User: The target is the chemotaxis protein CheX from Alkaliphilus: MKAELINSFLKAGQDVVMQMTGIKLEIEKTYIKKPPFDKNDIAIVIGVTGELNGLTAINMSEDLALKMASTMMGGMQISSLDEISKSAVTELGNMILGNAASLLYNEGVKVDITPPQLLENEVINYSKNTPIISTLLKGNIGTIEVEVAVKTL

The starting design is an 85-residue minibinder: SLEEEIERLEQRLKRIKFQIKFAKRLLGRLQKLLAFSKSEKKKKEYKKAIGYVKKYIKQRKKEYKKVKKEAKKLKKEFEEEEEEQ

The predicted pose of the binder on its target:
Amino acid sequence: MKAELINSFLKAGQDVVMQMTGIKLEIEKTYIKKPPFDKNDIAIVIGVTGELNGLTAINMSEDLALKMASTMMGGMQISSLDEISKSAVTELGNMILGNAASLLYNEGVKVDITPPQLLENEVINYSKNTPIISTLLKGNIGTIEVEVAVKTL
Amino acid sequence: SLEEEIERLEQRLKRIKFQIKFAKRLLGRLQKLLAFSKSEKKKKEYKKAIGYVKKYIKQRKKEYKKVKKEAKKLKKEFEEEEEEQ
């Protein structure tokens, strides 16, 4: 039931990264994240509306963000988190969540996603009343964290 | 085997198609950033990135056509082998 919903977000992350880079991400850990929350190097925050409501986030280290942006741009050398690399990882997050919405639709759950917001070295401002399900997706180049804080209405 | 090679090419086609989709979305995002930017420094960066992404899309489209042609050729060979058995 709830696990099925989370699996759609995780599969979306795995699928999009595989399609973009050829990198296999495996589930390392899933847990409920509790305050106080740490700062994230990079967080791509995307709202979910419809039959599910809340926030999702794709978190990664700056180093991983640079590697991902380079790989997605055909090996372009990227030495700092500039506007190009930021735009690339933000769009990656948007595609992951768009794919998740499509998978949820196939499960009979209709949702829309909001435009992504990129946060740098900031804490994500989650609602107090919604549990945050955090999953670490580990690959050869690093770990992507997928956070899901949604509820049905 | 011929079946295994066809499957490998189909997987590669799927990957290239997805890369083109990503690059087109990134291009749109960069074009919006350029249009609304007031910083001449950032405008220069966006224009450079747009040029690179357009070139990347063109290269990916060429690769897609090449791989699709090869996959079609192998599928025809596979069908001919089945008919001869």

How does it sit?

Model: Two binder helices lie across a methionine-rich surface. On the first, Phe18, Phe22 and Leu26 cover a patch that includes target Met20, Met72, Met73 and Met95, while Arg25 forms a salt bridge with target Glu91. The second runs past target Met73, Met76, Glu83 and Ile84. All structures and binding changes here are computed, and none has been checked by experiment.

User: What do the binder mutations R15N and F22R do together?

Model: This variant is predicted to bind far worse than the parent sequence, meaning the best design so far, and has no reliable pose. Arg15 rested on target Gln19, and Phe22 among three target methionines. Burying a charge there is probably costly, though the two mutations aren't separated.

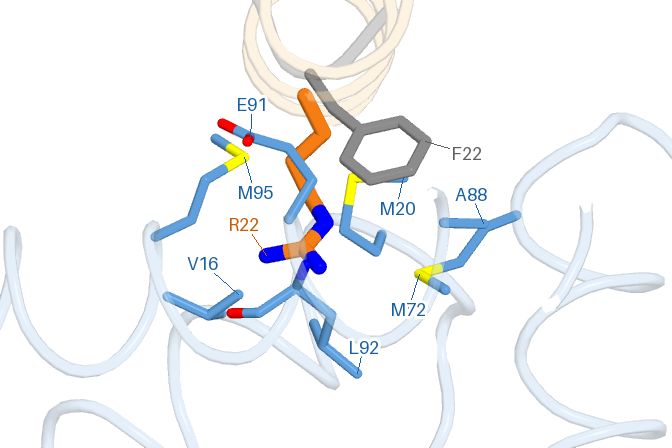
F22R overlaid on the earlier pose near target Met20, Met72 and Met95, with the old side chain gray, the new one orange and target residues blue. In every panel, a dashed line is a polar contact in that particular model; the text follows the consensus of the predictions, so the two can differ.

User: And K48E?

Model: Computed binding is essentially unchanged. Neither side chain at this second-helix position keeps a steady contact with the target, so the charge reversal seems to go unfelt.

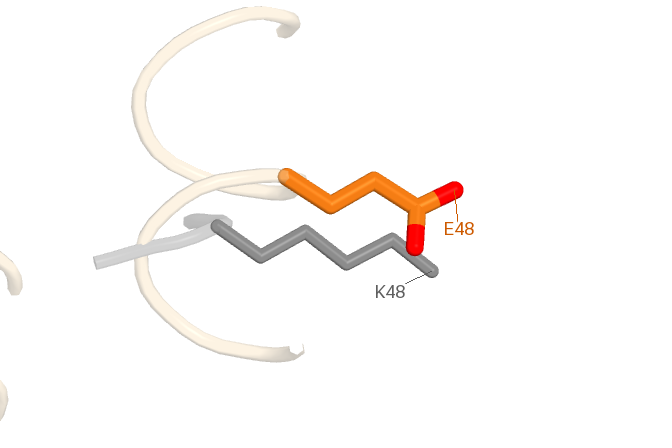
K48E, with no target residue near enough to draw.

User: What about F22W?

Model: It is predicted to weaken binding. Tryptophan keeps the contacts with target Met20, Met72, Glu91 and Met95 but loses Ala88. The larger ring may fit less well, despite new contacts elsewhere with target Ile84 and Gly74.

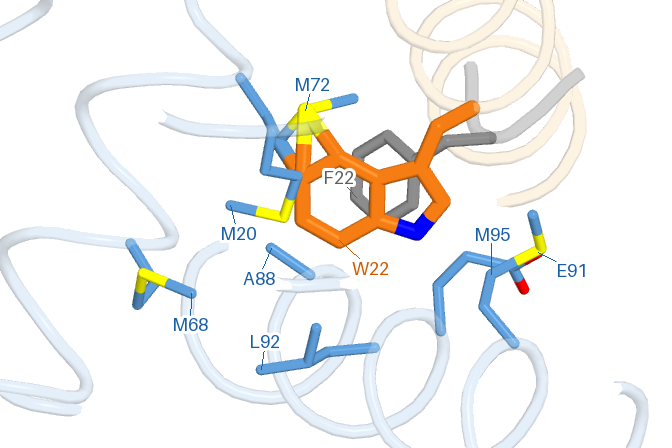
F22W among target Met20, Met72, Ala88, Glu91 and Met95.

User: How does L33M fare?

Model: The calculation finds little difference, and the parent sequence stays. On the first helix, Leu33 only grazes target Ser87, while methionine rests against target Glu83 without evident benefit.

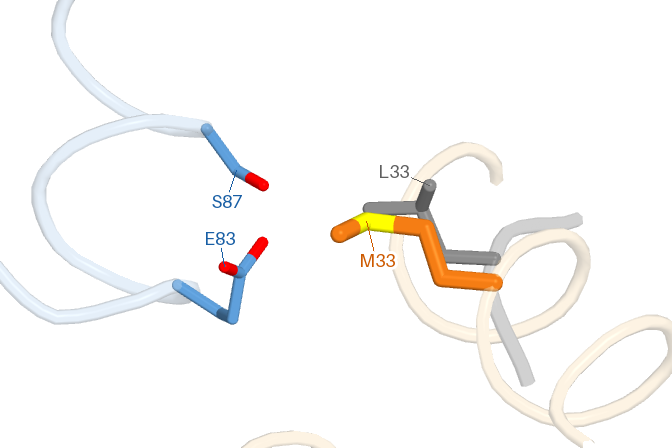
L33M beside target Glu83 and Ser87.

User: What happens with I16Y?

Model: The variant is predicted to bind better and becomes the parent sequence. Neither residue at this first-helix position steadily touches the target, so the effect may be indirect. Binder Gln19 gains a hydrogen bond to the backbone of target Gln19, and binder Leu30 and Leu33 settle against target Ile84 and Glu83, respectively. Binder Lys42 loses its salt bridge to that glutamate.

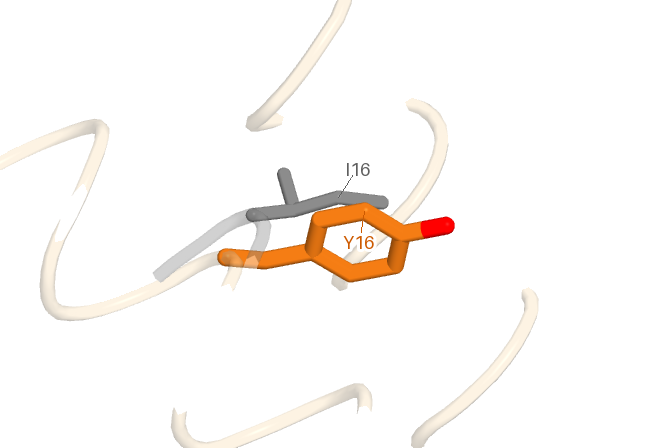
I16Y, with no target residue within drawing range.

User: And F22H with E45Y?

Model: Computed binding goes up, and both are carried forward. His22 gives up much of the phenylalanine's packing but keeps target Met95 and hydrogen-bonds to target Glu91. On the second helix, Glu45 sat near the like charge of target Asp82; Tyr45 hydrogen-bonds to that aspartate and lies against target Met76 and Ile84. Relieving repulsion and adding polar partners could both help, but this variant cannot divide the credit.

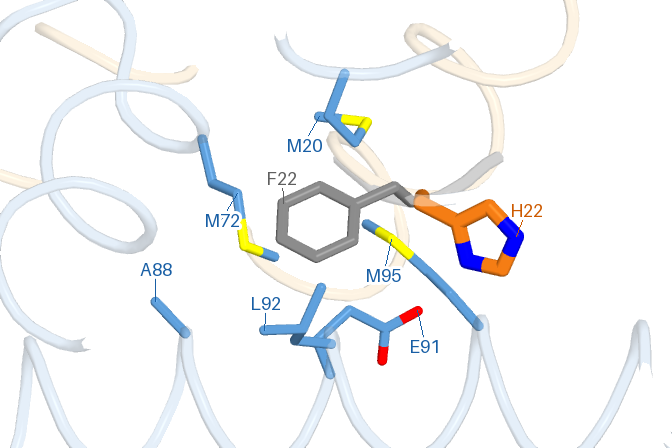
F22H near target Met20, Met72, Glu91 and Met95.

User: What about Q19F with K48E?

Model: The pair is disfavored by the calculation. Binder Phe19 cannot make the glutamine's hydrogen bond to the target backbone and loses target Met20, while neighboring Phe18 comes away from target Gln19 and Met20. Binder position 48 touches target Met76 with either side chain, so the contacts point toward position 19.

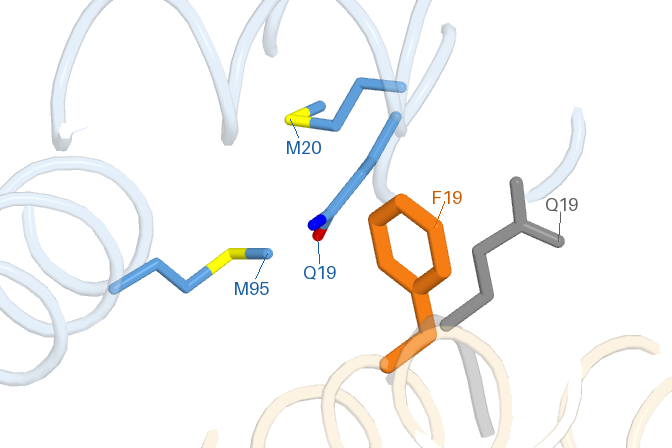
Q19F beside target Gln19, Met20 and Met95.

User: And K48E alone, on this parent sequence?

Model: It is predicted to bind about equally well and is not kept. Both side chains lean on target Met76, apparently regardless of charge. That suggests Q19F caused the preceding loss.

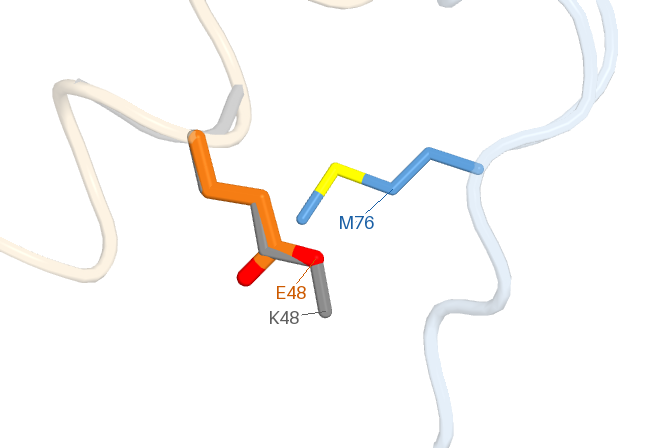
K48E next to target Met76.

User: What does Y46F do?

Model: Computed binding goes down. Tyr46, on the second helix, lies against target Glu83 and Ile84; with phenylalanine the pose shifts and the ring meets target Gly74 instead. The hydroxyl may help position the helix at this acidic edge, although it shows no specific hydrogen bond to the target in the parent sequence.

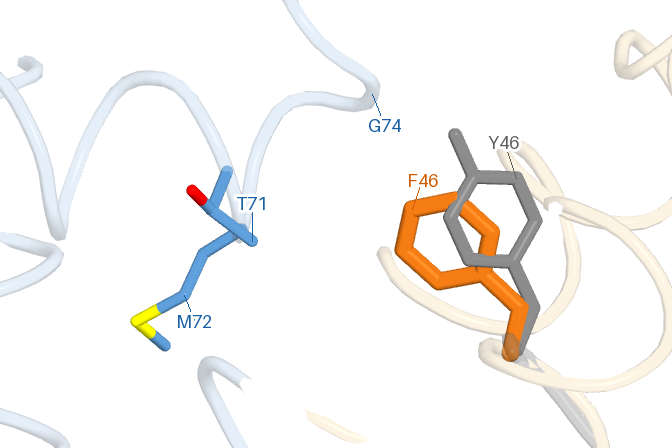
Y46F near target Thr71, Met72 and Gly74, with the old binder overlaid on the new pose.

User: How about K32G with Y52G?

Model: Together they are predicted to weaken binding. Lys32 has no steady target partner, but Tyr52 covers target Met76. Gly52 trades that packing for a backbone hydrogen bond with target Gly74. Losing the ring may hurt, as may placing a flexible glycine in each helix.

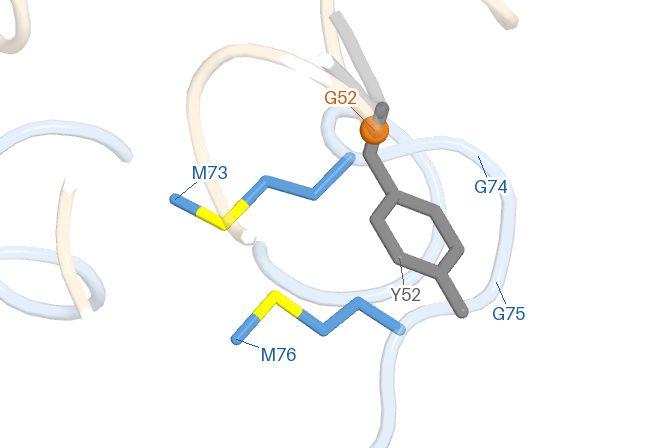
Y52G beside target Met73, Gly74, Gly75 and Met76.

User: And L30I?

Model: Predicted binding holds level, so Leu30 stays. Isoleucine keeps this first-helix contact with target Ile84 and adds target Met73, suggesting that either aliphatic shape serves.

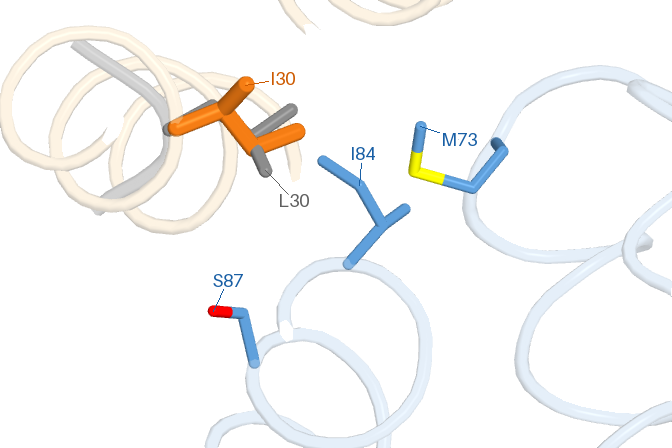
L30I near target Met73, Ile84 and Ser87.

User: What happens with L33W?

Model: This variant is predicted to bind worse. Tryptophan reaches beyond target Glu83 to Ile84 and Ser87, but binder Leu26 loses target Met72 and Ser87, and binder Arg25 loses its packing against target Glu91. The bulky ring may unseat the middle of the helix, outweighing new hydrogen bonds nearby.

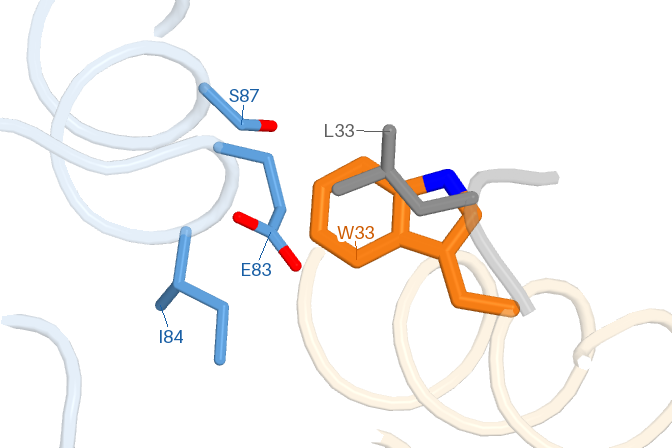
L33W against target Glu83, Ile84 and Ser87.

User: What about F18L with Y56F?

Model: The calculation disfavors them. Phe18 spans target Gln19, Met20 and Met95, whereas leucine only brushes that glutamine. Binder position 56 keeps its contact with target Gly74, so the smaller side chain at 18 is the likelier cause, though it isn't isolated.

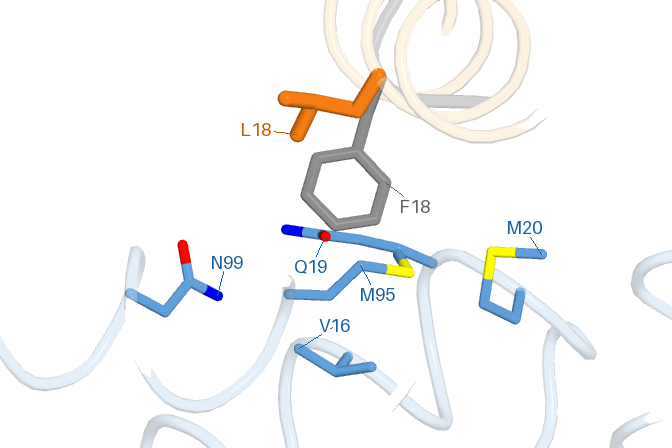
F18L near target Val16, Gln19, Met20 and Met95.

User: And R15S with L33K?

Model: Computed binding goes down sharply. Arg15 and Leu33 rest on target Gln19 and Glu83, at opposite ends of the first helix's footprint, and their replacements hardly reach the target. Lys33 forms no salt bridge despite the nearby glutamate. Loosening both ends at once may explain the size of the drop.

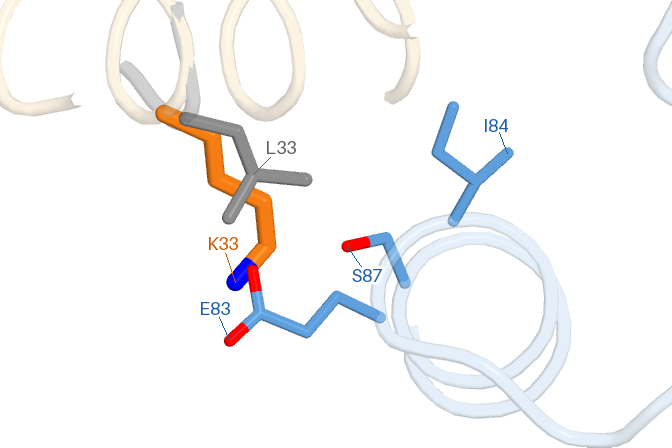
L33K beside target Glu83, Ile84 and Ser87.

User: How does F18M fare?

Model: It is predicted to weaken binding greatly, and the binder can no longer be placed with confidence. Methionine is hydrophobic too, but its flexible chain probably cannot replace a broad, rigid ring over target Gln19, Met20 and Met95.

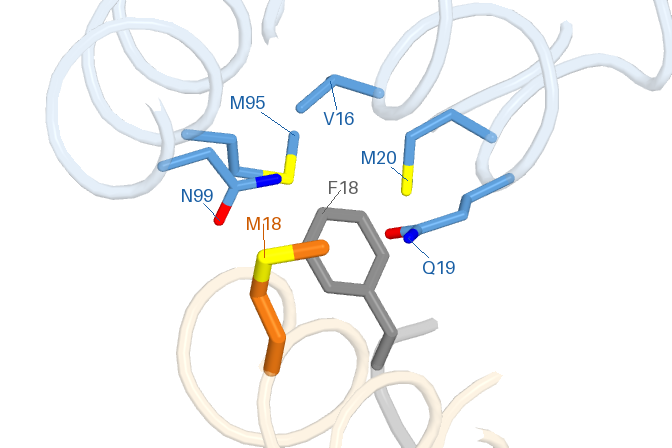
F18M with target Val16, Gln19, Met20 and Met95.

User: What does H22F do?

Model: Restoring phenylalanine is disfavored by the calculation. It regains packing with target Met20, Met72 and Ala88 but loses the hydrogen bond to target Glu91, and binder Leu26 loses target Met72. Since Tyr45 is unchanged, histidine has a predicted advantage of its own here, plausibly through that bond.

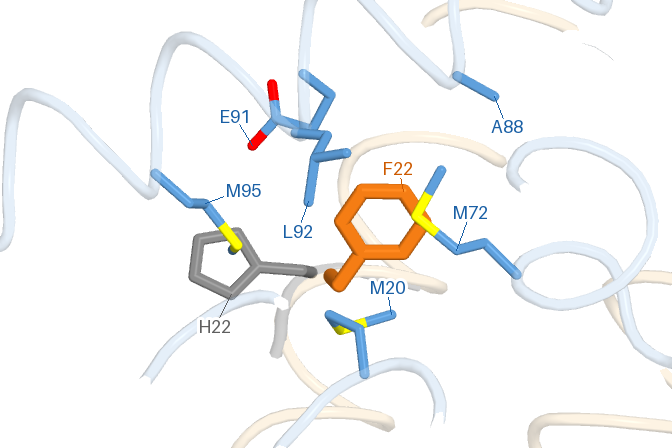
H22F among target Met20, Met72, Ala88, Glu91 and Met95.

User: And Y52R?

Model: The variant is predicted to bind worse. Arginine still touches target Met76 and adds a hydrogen bond to the backbone of target Gly74, so the contacts alone don't explain the loss. An aromatic face may simply suit methionine better.

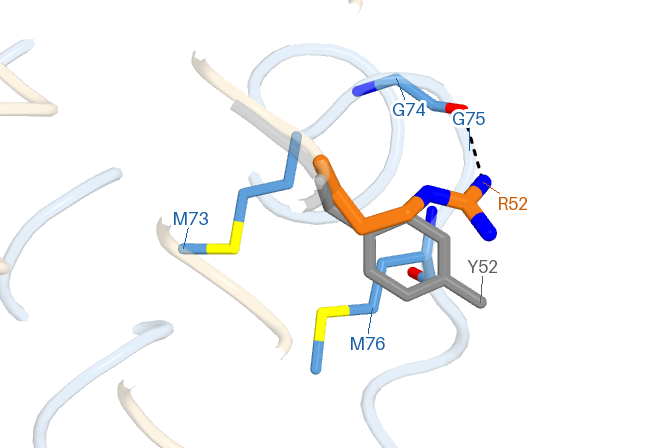
Y52R near target Met73, Gly74, Gly75 and Met76.

User: What about R15N with L33F?

Model: Computed binding barely moves, and neither is kept. The pose is different, however: Asn15 hydrogen-bonds to the backbone of target Ile113 and Phe33 meets target Met73, replacing the contacts with target Gln19 and Glu83. The tie therefore says little about how these residues would suit the earlier pose.

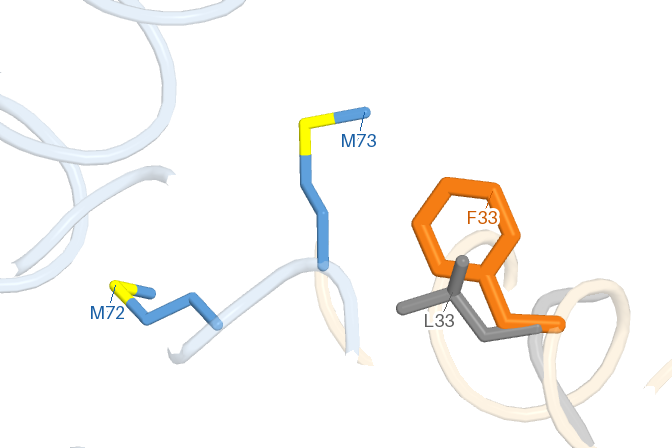
L33F near target Met72 and Met73, with the old binder superimposed on the new pose.

User: And H22S?

Model: It is predicted to bind much worse. Serine still touches target Met95 but makes no hydrogen bond to target Glu91. It is probably too short to reach that partner or fill the space, so polarity alone seems insufficient.

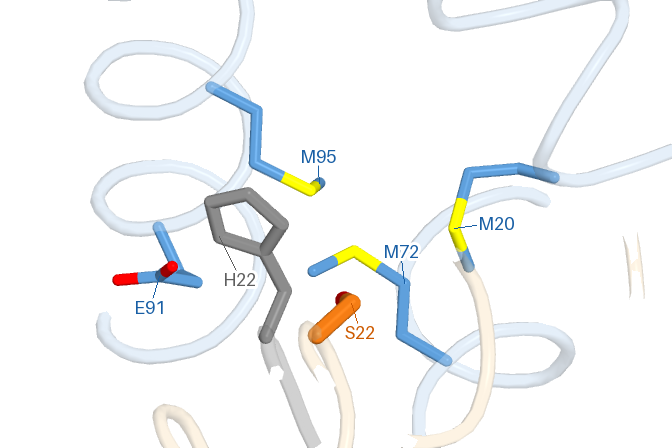
H22S with target Met20, Met72, Glu91 and Met95.

User: Which design comes out best overall?

Model: The one carrying I16Y, F22H and E45Y: SLEEEIERLEQRLKRYKFQIKHAKRLLGRLQKLLAFSKSEKKKKYYKKAIGYVKKYIKQRKKEYKKVKKEAKKLKKEFEEEEEEQ

It is predicted to bind far better than the starting design, and its interface is modelled with confidence.

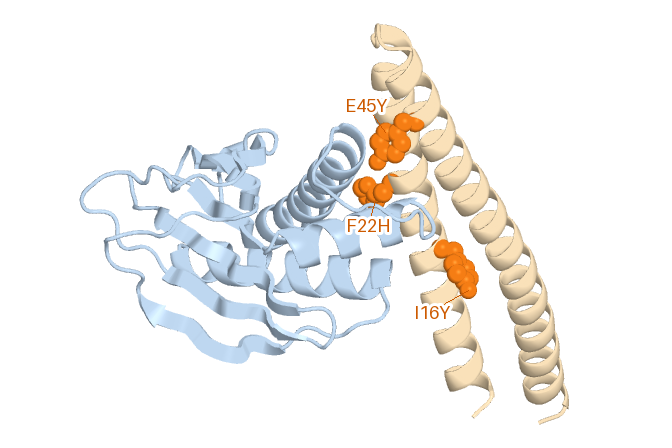
The final complex, with the target pale blue, the binder pale orange and the side chains changed by I16Y, F22H and E45Y as orange spheres.

User: So what does this target want from a binder?

Model: The predictions favor rings against its methionines and polar partners for its acidic residues. On the binder's first helix, that means phenylalanine at 18 over target Met20 and Met95, glutamine at 19 bonding to the target backbone, and histidine at 22 engaging target Glu91 alongside Arg25 and Arg29. Aliphatic side chains at 26 and 30 cover target Met72 and Ile84, leucine or methionine suits 33, and tyrosine at 16 seems to help indirectly.

On the second helix, they favor tyrosines at 46 and 52, against target Glu83, Ile84 and Met76. Tyr45 fits beside target Asp82, though its contribution is never isolated, and position 48 accepts either charge.

The calculation disfavors methionine at 18, tryptophan or serine at 22, tryptophan at 33, phenylalanine at 46 and arginine at 52. Arg22, Leu18, Phe19, the two glycines and Ser15 with Lys33 also lose, though only within paired mutations. Extra contacts alone do not reliably improve predicted binding, especially when they displace existing ones.